Side-chain substitutions in a nanobody against a Chloroflexota diphosphokinase

A protein surface that mixes hydrocarbon side chains with acidic groups and exposed backbone poses a chemical problem: a binder has to displace water from it while compensating every polar group it buries. The surface in this case belonged to 2-amino-4-hydroxy-6-hydroxymethyldihydropteridine diphosphokinase from Chloroflexota, an enzyme of folate biosynthesis, and the binder was a nanobody. All structures and binding outcomes described here were computed rather than measured.

Target sequence: MIAYLSIGTNTNHRANIEAALNLLRQQVTVTAVSDIHEFADHRGGALVYWNLAVAIETDLTQEALKRDVLRQIERTLGRDRSSELVTIDLDIVMFDGKSTPDIELDHVAIPLAEIMPSS

Starting nanobody: QVKLEESGGGLVQAGGSLRLSCAASGRTDDLFAMGWFRQTPGKERELVAAINLRRGSTHYADSVKGRFTISRDNAKSTVYLQMNSLKPEDTAVYYCAALDRETLSLYWGPGTQVTVSS

Co-folded model of the target and the binder:
């Protein structure tokens, strides 16, 4: 199955993205990685986000990928959901040809366009 | 299907301006993002500018911020790239791209050459 992930951070940007990609590659086959793009916080916060998109191949279900891989990476990198700091955020935005509404957000759509196959 | 066609490329002296157009035809109602990429020989395509067709927000590569402006004419399914203060390093083939929410497909135009002379 093919999945597309959106990855973002608003602190220690390069180190957190590199650590997240290294951890992700230990768990799933990464087939494409977009360039990193800078965005303002879409919710109006002051901290700048760096975002990218990643394509992966996996035999995991969508729920298992989220629970056992993505949330574990966020925990390993110290994501504190009560803080305005986002060390890392990894979201599934497309799984097996089905997208979420978040695909229309700028910080998701723009990096994703770099790695999606041409039709 | 969606079809994209660029126009407006050409030769211009450094410091000059060009305006690129990208017309989308076919099933355009579900396009949610459009943008411009560019490519020089031997390099990967890089994002230049993008526009969210639902929200109107724009995004630019650092190398073009303040010089390039992306816009859309919703009535004509057309996006534009106004390129001001052009530099020789802006020389590339410029490609229009579009994302379709329903098919989740990325469409590309055939590209238009922009050449900026010193």
């Amino acid at each position: 199955m093919i999945a597309y992930l959106s990855i973002g951070t608003n602190t220690n940007h390069r180190a957190n993205i590199e650590a997240a990609l290294n951890l992700l590659r230990q768990q799933v086959t990464v087939t494409a990685v977009s360039d990193i793009h800078e965005f303002a916080d879409h919710r109006g916060g002051a901290l700048v986000y760096w975002n990218l998109a990643v394509a992966i191949e996996t035999d995991l279900t969508q729920e298992a990928l989220k629970r056992d891989v993505l949330r574990q990476i966020e925990r390993t990198l110290g994501r504190d959901r009560s803080s305005e700091l986002v060390t890392i955020d990894l979201d599934i935005v497309m799984f097996d040809g089905k997208s979420t509404p978040d695909i229309e957000l700028d910080h998701v759509a723009i990096p994703l366009a770099e790695i999606m196959p041409s039709s | 299907q969606v079809k994209l066609e660029e126009s407006g490329g050409g030769l211009v002296q450094a410091g000059g301006s060009l305006r690129l157009s990208c017309a989308a035809s076919g099933r355009t109602d579900d396009l949610f993002a459009m943008g411009w990429f560019r490519q020089t020989p031997g390099k990967e395509r890089e994002l230049v500018a993008a526009i969210n067709l639902r929200r109107g927000s724009t995004h630019y590569a650092d190398s073009v911020k303040g010089r390039f402006t992306i816009s859309r004419d919703n009535a004509k399914s057309t996006v534009y790239l106004q390129m001001n203060s052009l530099k020789p390093e802006d020389t590339a083939v410029y490609y229009c791209a579009a994302l379709d929410r329903e098919t989740l497909s990325l469409y590309w135009g055939p590209g238009t050459q922009v050449t900026v002379s010193s």

Residues are numbered sequentially along each chain, without an antibody numbering scheme. The starting nanobody, which could not be placed reliably on the target, served as the first lead, and each mutant was made from the current lead and compared with it.

Computed against the starting nanobody, L104D in CDR3 was negative for binding. It exchanged a hydrophobic side chain for a carboxylate, but neither design had a dependable pose, so no contacts could explain the result.

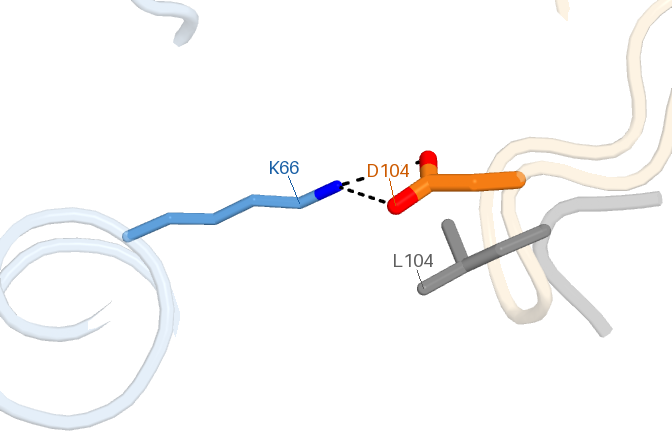
L104D near target Lys66, with the old binder laid onto the new pose, the old side chain in gray, the new one in orange and the target in blue. Throughout, dashed lines are the polar contacts of just the one model drawn; the text follows the consensus of the predictions, so the two can differ.

According to the structural model, F32W in CDR1 decreased binding to the target. The position of the nanobody was uncertain with either aromatic ring, leaving the cause unknown.

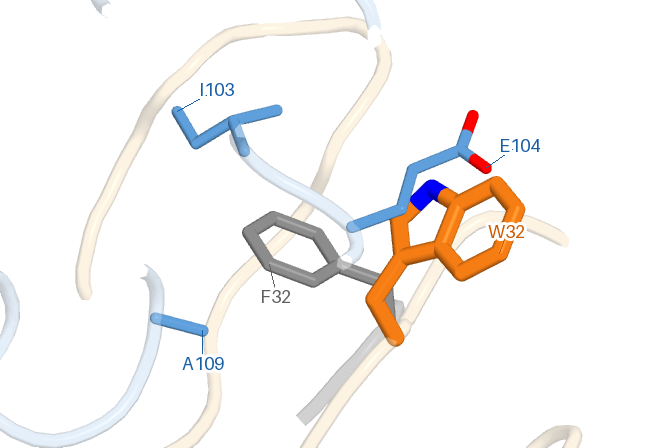
F32W with target Ile103, Glu104 and Ala109.

When D30G was introduced in CDR1, the predicted complex was tighter, and this mutant became the current lead. The nanobody now took a defined pose, although its Gly30 made no consistent contact with the target. The benefit was presumably indirect, perhaps from greater backbone freedom or the removal of a negative charge.

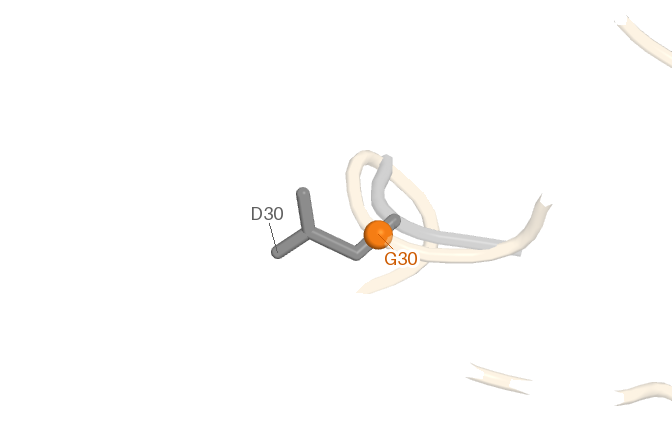
D30G, with no target residue close enough to be drawn.

The L104F mutant's predicted binding far outperformed the current lead. In CDR3, Leu104 had rested against target Met94, Gly97, Lys98 and Ser99. Phe104 kept Met94 and reached Tyr4, Leu112, Met116 and Pro117, a largely nonpolar cluster that probably suited a broad hydrophobic ring. Elsewhere, binder Arg101 gained contact with target Pro101 and Ile103, and binder Leu106 formed a backbone hydrogen bond with Pro117. Binder Phe37, Ala50 and Leu106 lost their packing against Glu114, Ile110 and Ala113, respectively. The substitution was carried forward alongside D30G.

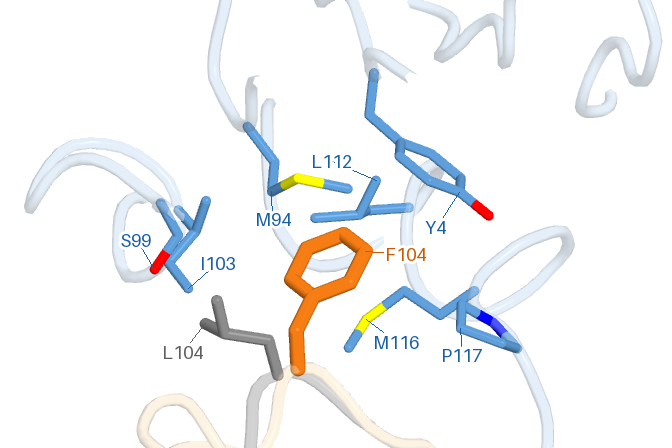
L104F among target Tyr4, Met94, Ser99, Leu112, Met116 and Pro117.

Modelled engagement of the target by the L99F mutant waned. Leu99 in CDR3 had lain against target Ala113 and Met116, whereas the phenylalanine met Ala109 instead. Binder Leu106 picked up Ala113, but binder Arg54 lost its packing against Glu104. The ring may have been too bulky to sit where leucine had.

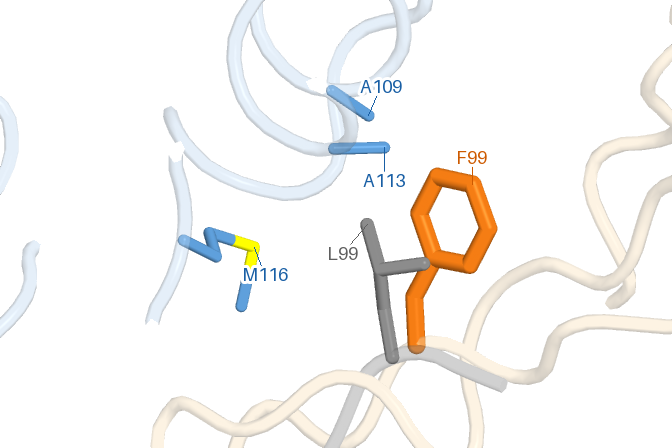
L99F with target Ala109, Ala113 and Met116.

Relative to the current lead, S105D was computed to be strongly negative for binding. Ser105 in CDR3 had only grazed target Met116, Pro117 and Ser119, yet with aspartate the nanobody had no reliable placement. One possible reason was the cost of stripping water from a carboxylate next to the backbone pairing between the chains.

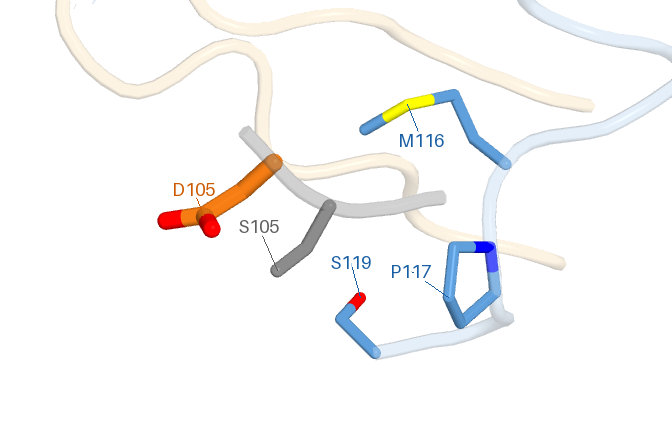
S105D beside target Met116, Pro117 and Ser119.

The structural model indicated that F104A greatly decreased binding. Alanine removed the ring that had spanned the target cluster around Tyr4, Met94 and Leu112, and no trustworthy pose remained. This suggested that binder Phe104 was an anchor, filling space that a methyl group could not reach.

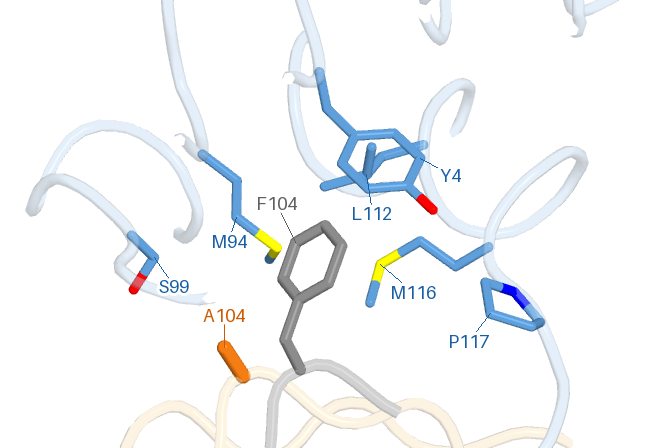
F104A with target Tyr4, Met94, Leu112, Met116 and Pro117.

With F104H introduced, the complex was predicted to be much weaker. Histidine offered the same target cluster a flat ring, but a smaller and more polar one, and the pose again became uncertain. Aromatic character alone appeared insufficient, perhaps because the ring nitrogens were costly to bury in nonpolar surroundings.

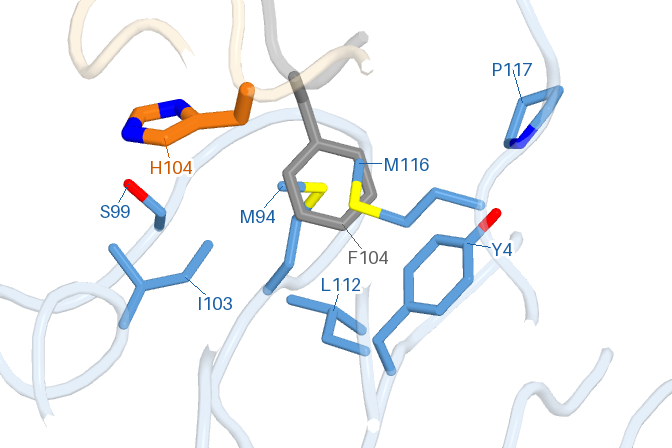
F104H with target Tyr4, Met94, Ile103, Leu112, Met116 and Pro117.

The F32W mutant, now made with D30G and L104F in place, fell far short of the current lead in predicted binding. Trp32 retained the contacts of binder Phe32 with target Ile103, Glu104 and Ala109, and added a hydrogen bond to the Ile103 backbone. Binder Ala50 gained contact with Ile110, while binder Arg101 lost Pro101. These changes did not readily explain so large a drop, though the bigger ring may have strained the fit.

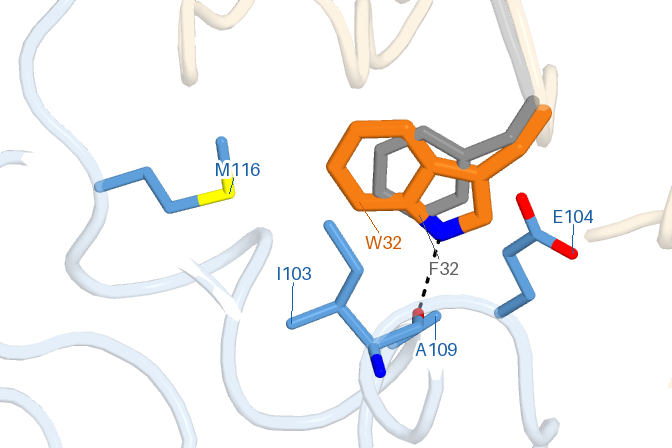
F32W with target Ile103, Glu104, Ala109 and Met116.

Predicted engagement by the N52R mutant fell sharply. Asn52 in CDR2 had hydrogen-bonded to target Asp106 and to the backbone of Glu104, and with arginine the nanobody could not be placed with confidence. Although a positive charge might seem suited to these acidic residues, arginine was probably too long to reproduce the short-range bonds of the amide.

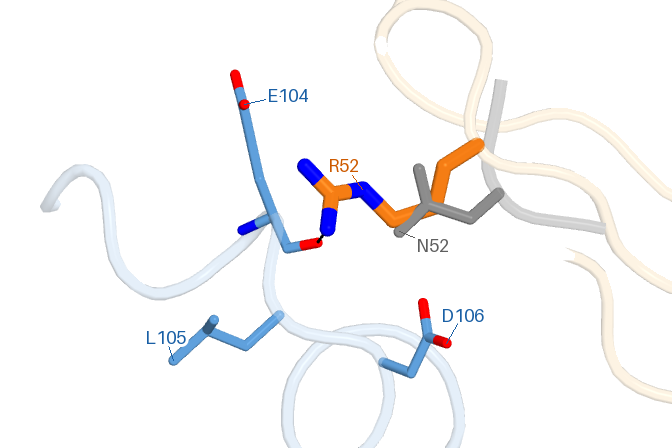
N52R beside target Glu104, Leu105 and Asp106.

In the computed comparison with the current lead, R101N was negative for binding. Arg101 in CDR3 had lain along target Pro101 and Ile103 and formed a salt bridge with Glu104. Asparagine kept Ile103 and hydrogen-bonded to Ser99 and Glu104, but those bonds apparently did not make up for the lost charge pairing and proline contact.

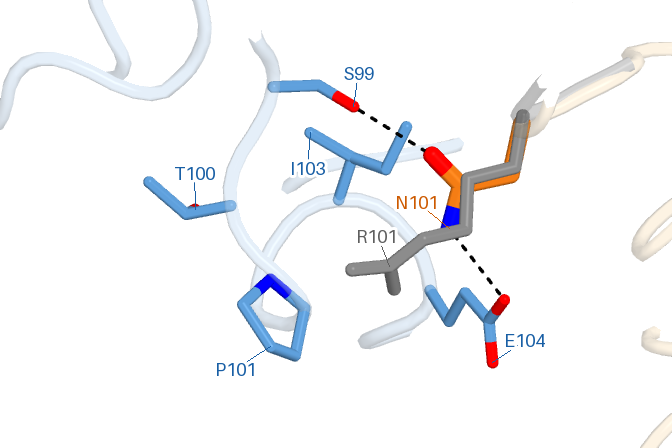
R101N with target Ser99, Pro101, Ile103 and Glu104.

According to the model, F104V reduced binding by a wide margin. Valine touched only target Met94 and Ser99, leaving Tyr4, Leu112, Met116 and Pro117 out of reach. Binder Leu99 also lost Ala113 and Met116, and binder Arg54 its packing against Glu104, although binder Ala50 and Leu106 gained Ile110 and Ala113, respectively. Taken with the other residues tried here, valine implied that this position needed size as well as hydrophobicity.

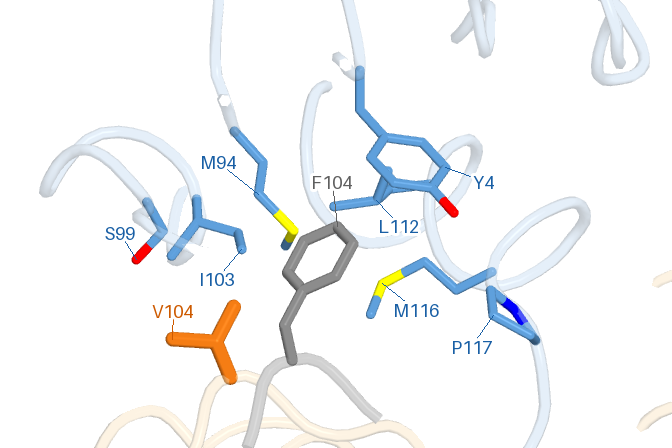
F104V with target Tyr4, Met94, Ser99, Leu112, Met116 and Pro117.

When H59G was introduced, the modelled complex was far weaker. His59 in CDR2 had hydrogen-bonded to target His37 and leaned against Phe39 and Ile110, whereas glycine made no lasting contact. Removing the ring probably left that nonpolar patch uncovered, and glycine may also have loosened the local backbone.

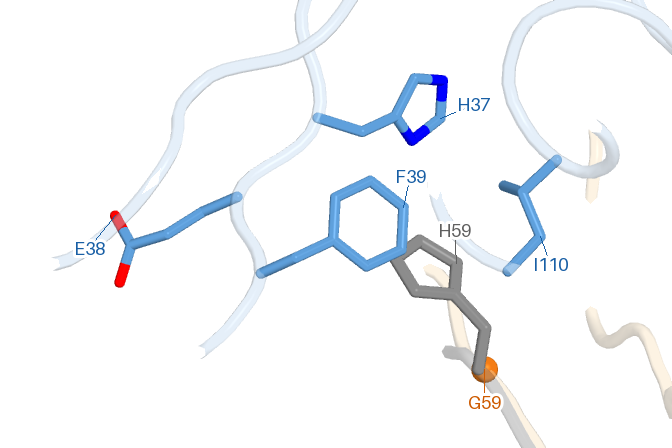
H59G with target His37, Glu38, Phe39 and Ile110.

The A50S mutant's expected binding underperformed the current lead. Both alanine and serine at this CDR2 position merely brushed target Ile110, but binder framework residue Phe37 lost its contact with Ala113. A hydroxyl may have been unwelcome in this nonpolar neighborhood, though the local contacts gave little evidence of a cause.

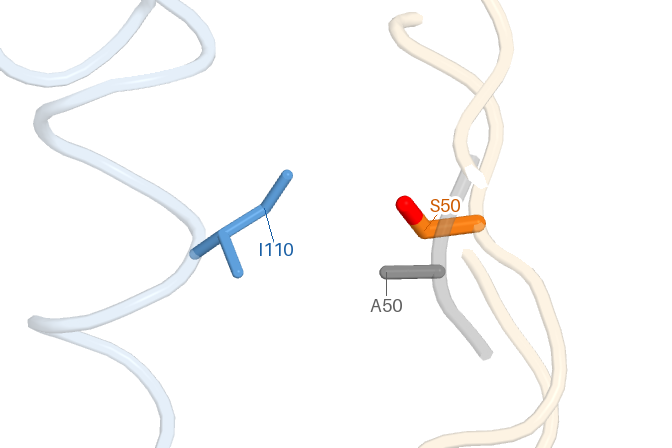
A50S near target Ile110.

Computed engagement of the target by the L106M mutant intensified, and it became the current lead. Leu106 in CDR3 had made backbone-to-backbone hydrogen bonds with target Pro117 and Ser119. Methionine preserved them and added packing against Ala113 and Met116, while binder Ser105 settled against Ser119. The longer, unbranched side chain seemed able to reach the target helix without disturbing the backbone pairing.

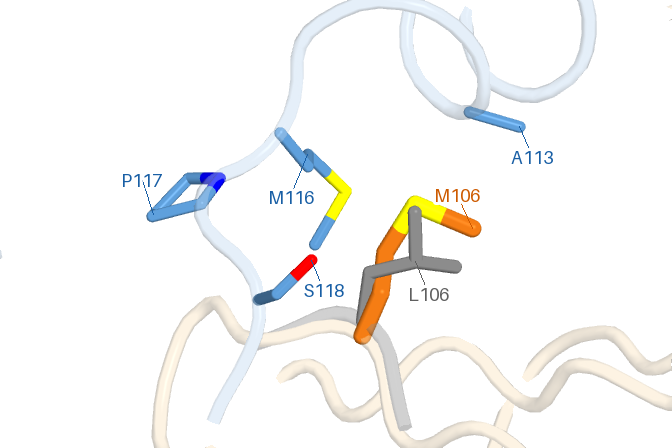
L106M with target Ala113, Met116, Pro117 and Ser118.

Computed against that lead, H59Y was essentially flat for binding and was not kept. In this background binder His59 touched target Phe39 and Ile110 but lacked the hydrogen bond to His37. Tyrosine made the same packing contacts and restored the bond, suggesting that covering the patch with a ring mattered more than the polar contact.

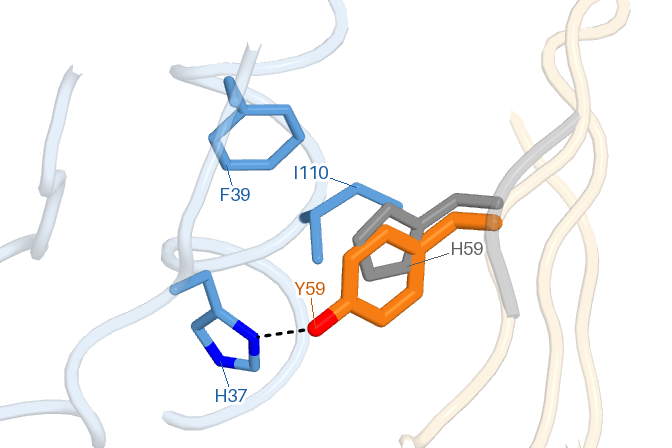
H59Y with target His37, Phe39 and Ile110.

In the structural model, F32N greatly decreased binding to the target. Binder Phe32 had nestled against target Ile103, Glu104 and Ala109, and with a small polar amide in its place the complex had no dependable pose. Together with the tryptophan results, this pointed to a need for a nonpolar ring of closely matched size.

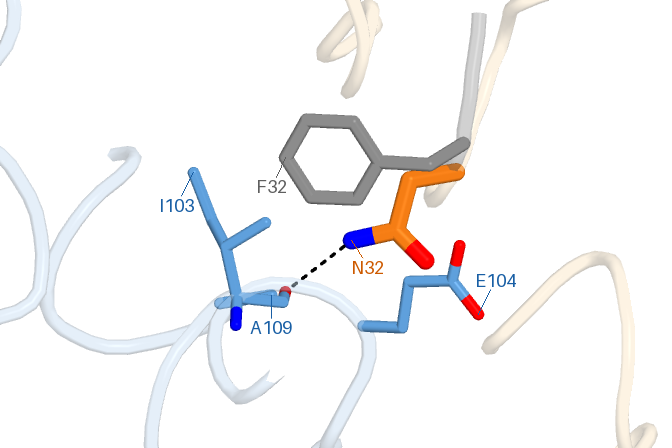
F32N with target Ile103, Glu104 and Ala109.

The best design overall carried D30G, L104F and L106M. It was predicted to bind far better than the starting nanobody, with a confidently modelled interface.

Final nanobody: QVKLEESGGGLVQAGGSLRLSCAASGRTDGLFAMGWFRQTPGKERELVAAINLRRGSTHYADSVKGRFTISRDNAKSTVYLQMNSLKPEDTAVYYCAALDRETFSMYWGPGTQVTVSS

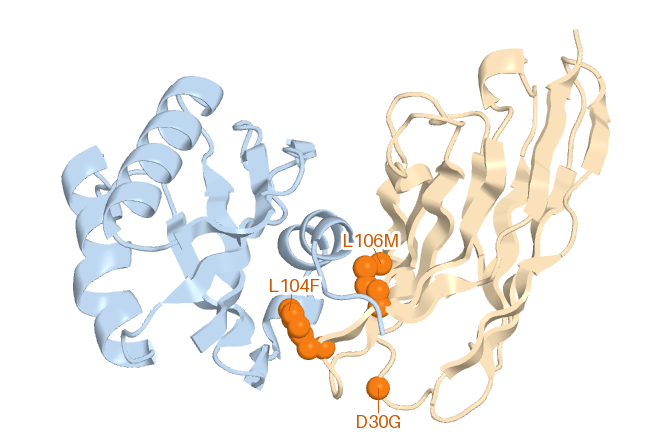
The final complex, with the target in pale blue, the nanobody in pale orange and the side chains that differ from the start as orange spheres.

The predictions favored a binder built around hydrophobic contacts from CDR3. Position 104 needed a large nonpolar ring for the target cluster of Tyr4, Met94, Leu112, Met116 and Pro117. Leucine at 99 and methionine at 106 covered target Ala113 and Met116, with the backbone of 106 paired to Pro117 and Ser119. Outside CDR3, the models preferred phenylalanine at 32 against target Ile103, Glu104 and Ala109, histidine or tyrosine at 59 over Phe39 and Ile110, and glycine over aspartate at 30. The target's acidic residues were met by salt bridges from binder Arg54 and Arg101 to Glu104, and by hydrogen bonds from binder Asn52 and Ser57 to Asp106, although positions 54 and 57 were never varied.

The predictions disfavored smaller or polar residues at binder positions 32 and 104, added bulk at 32, 52 and 99, a hydroxyl at 50, a carboxylate at 105, and loss of the ring at 59 or the arginine at 101. New hydrogen bonds at 32, 59 and 101 brought no predicted gain, so side-chain fit appeared to be a better guide than added polar contacts.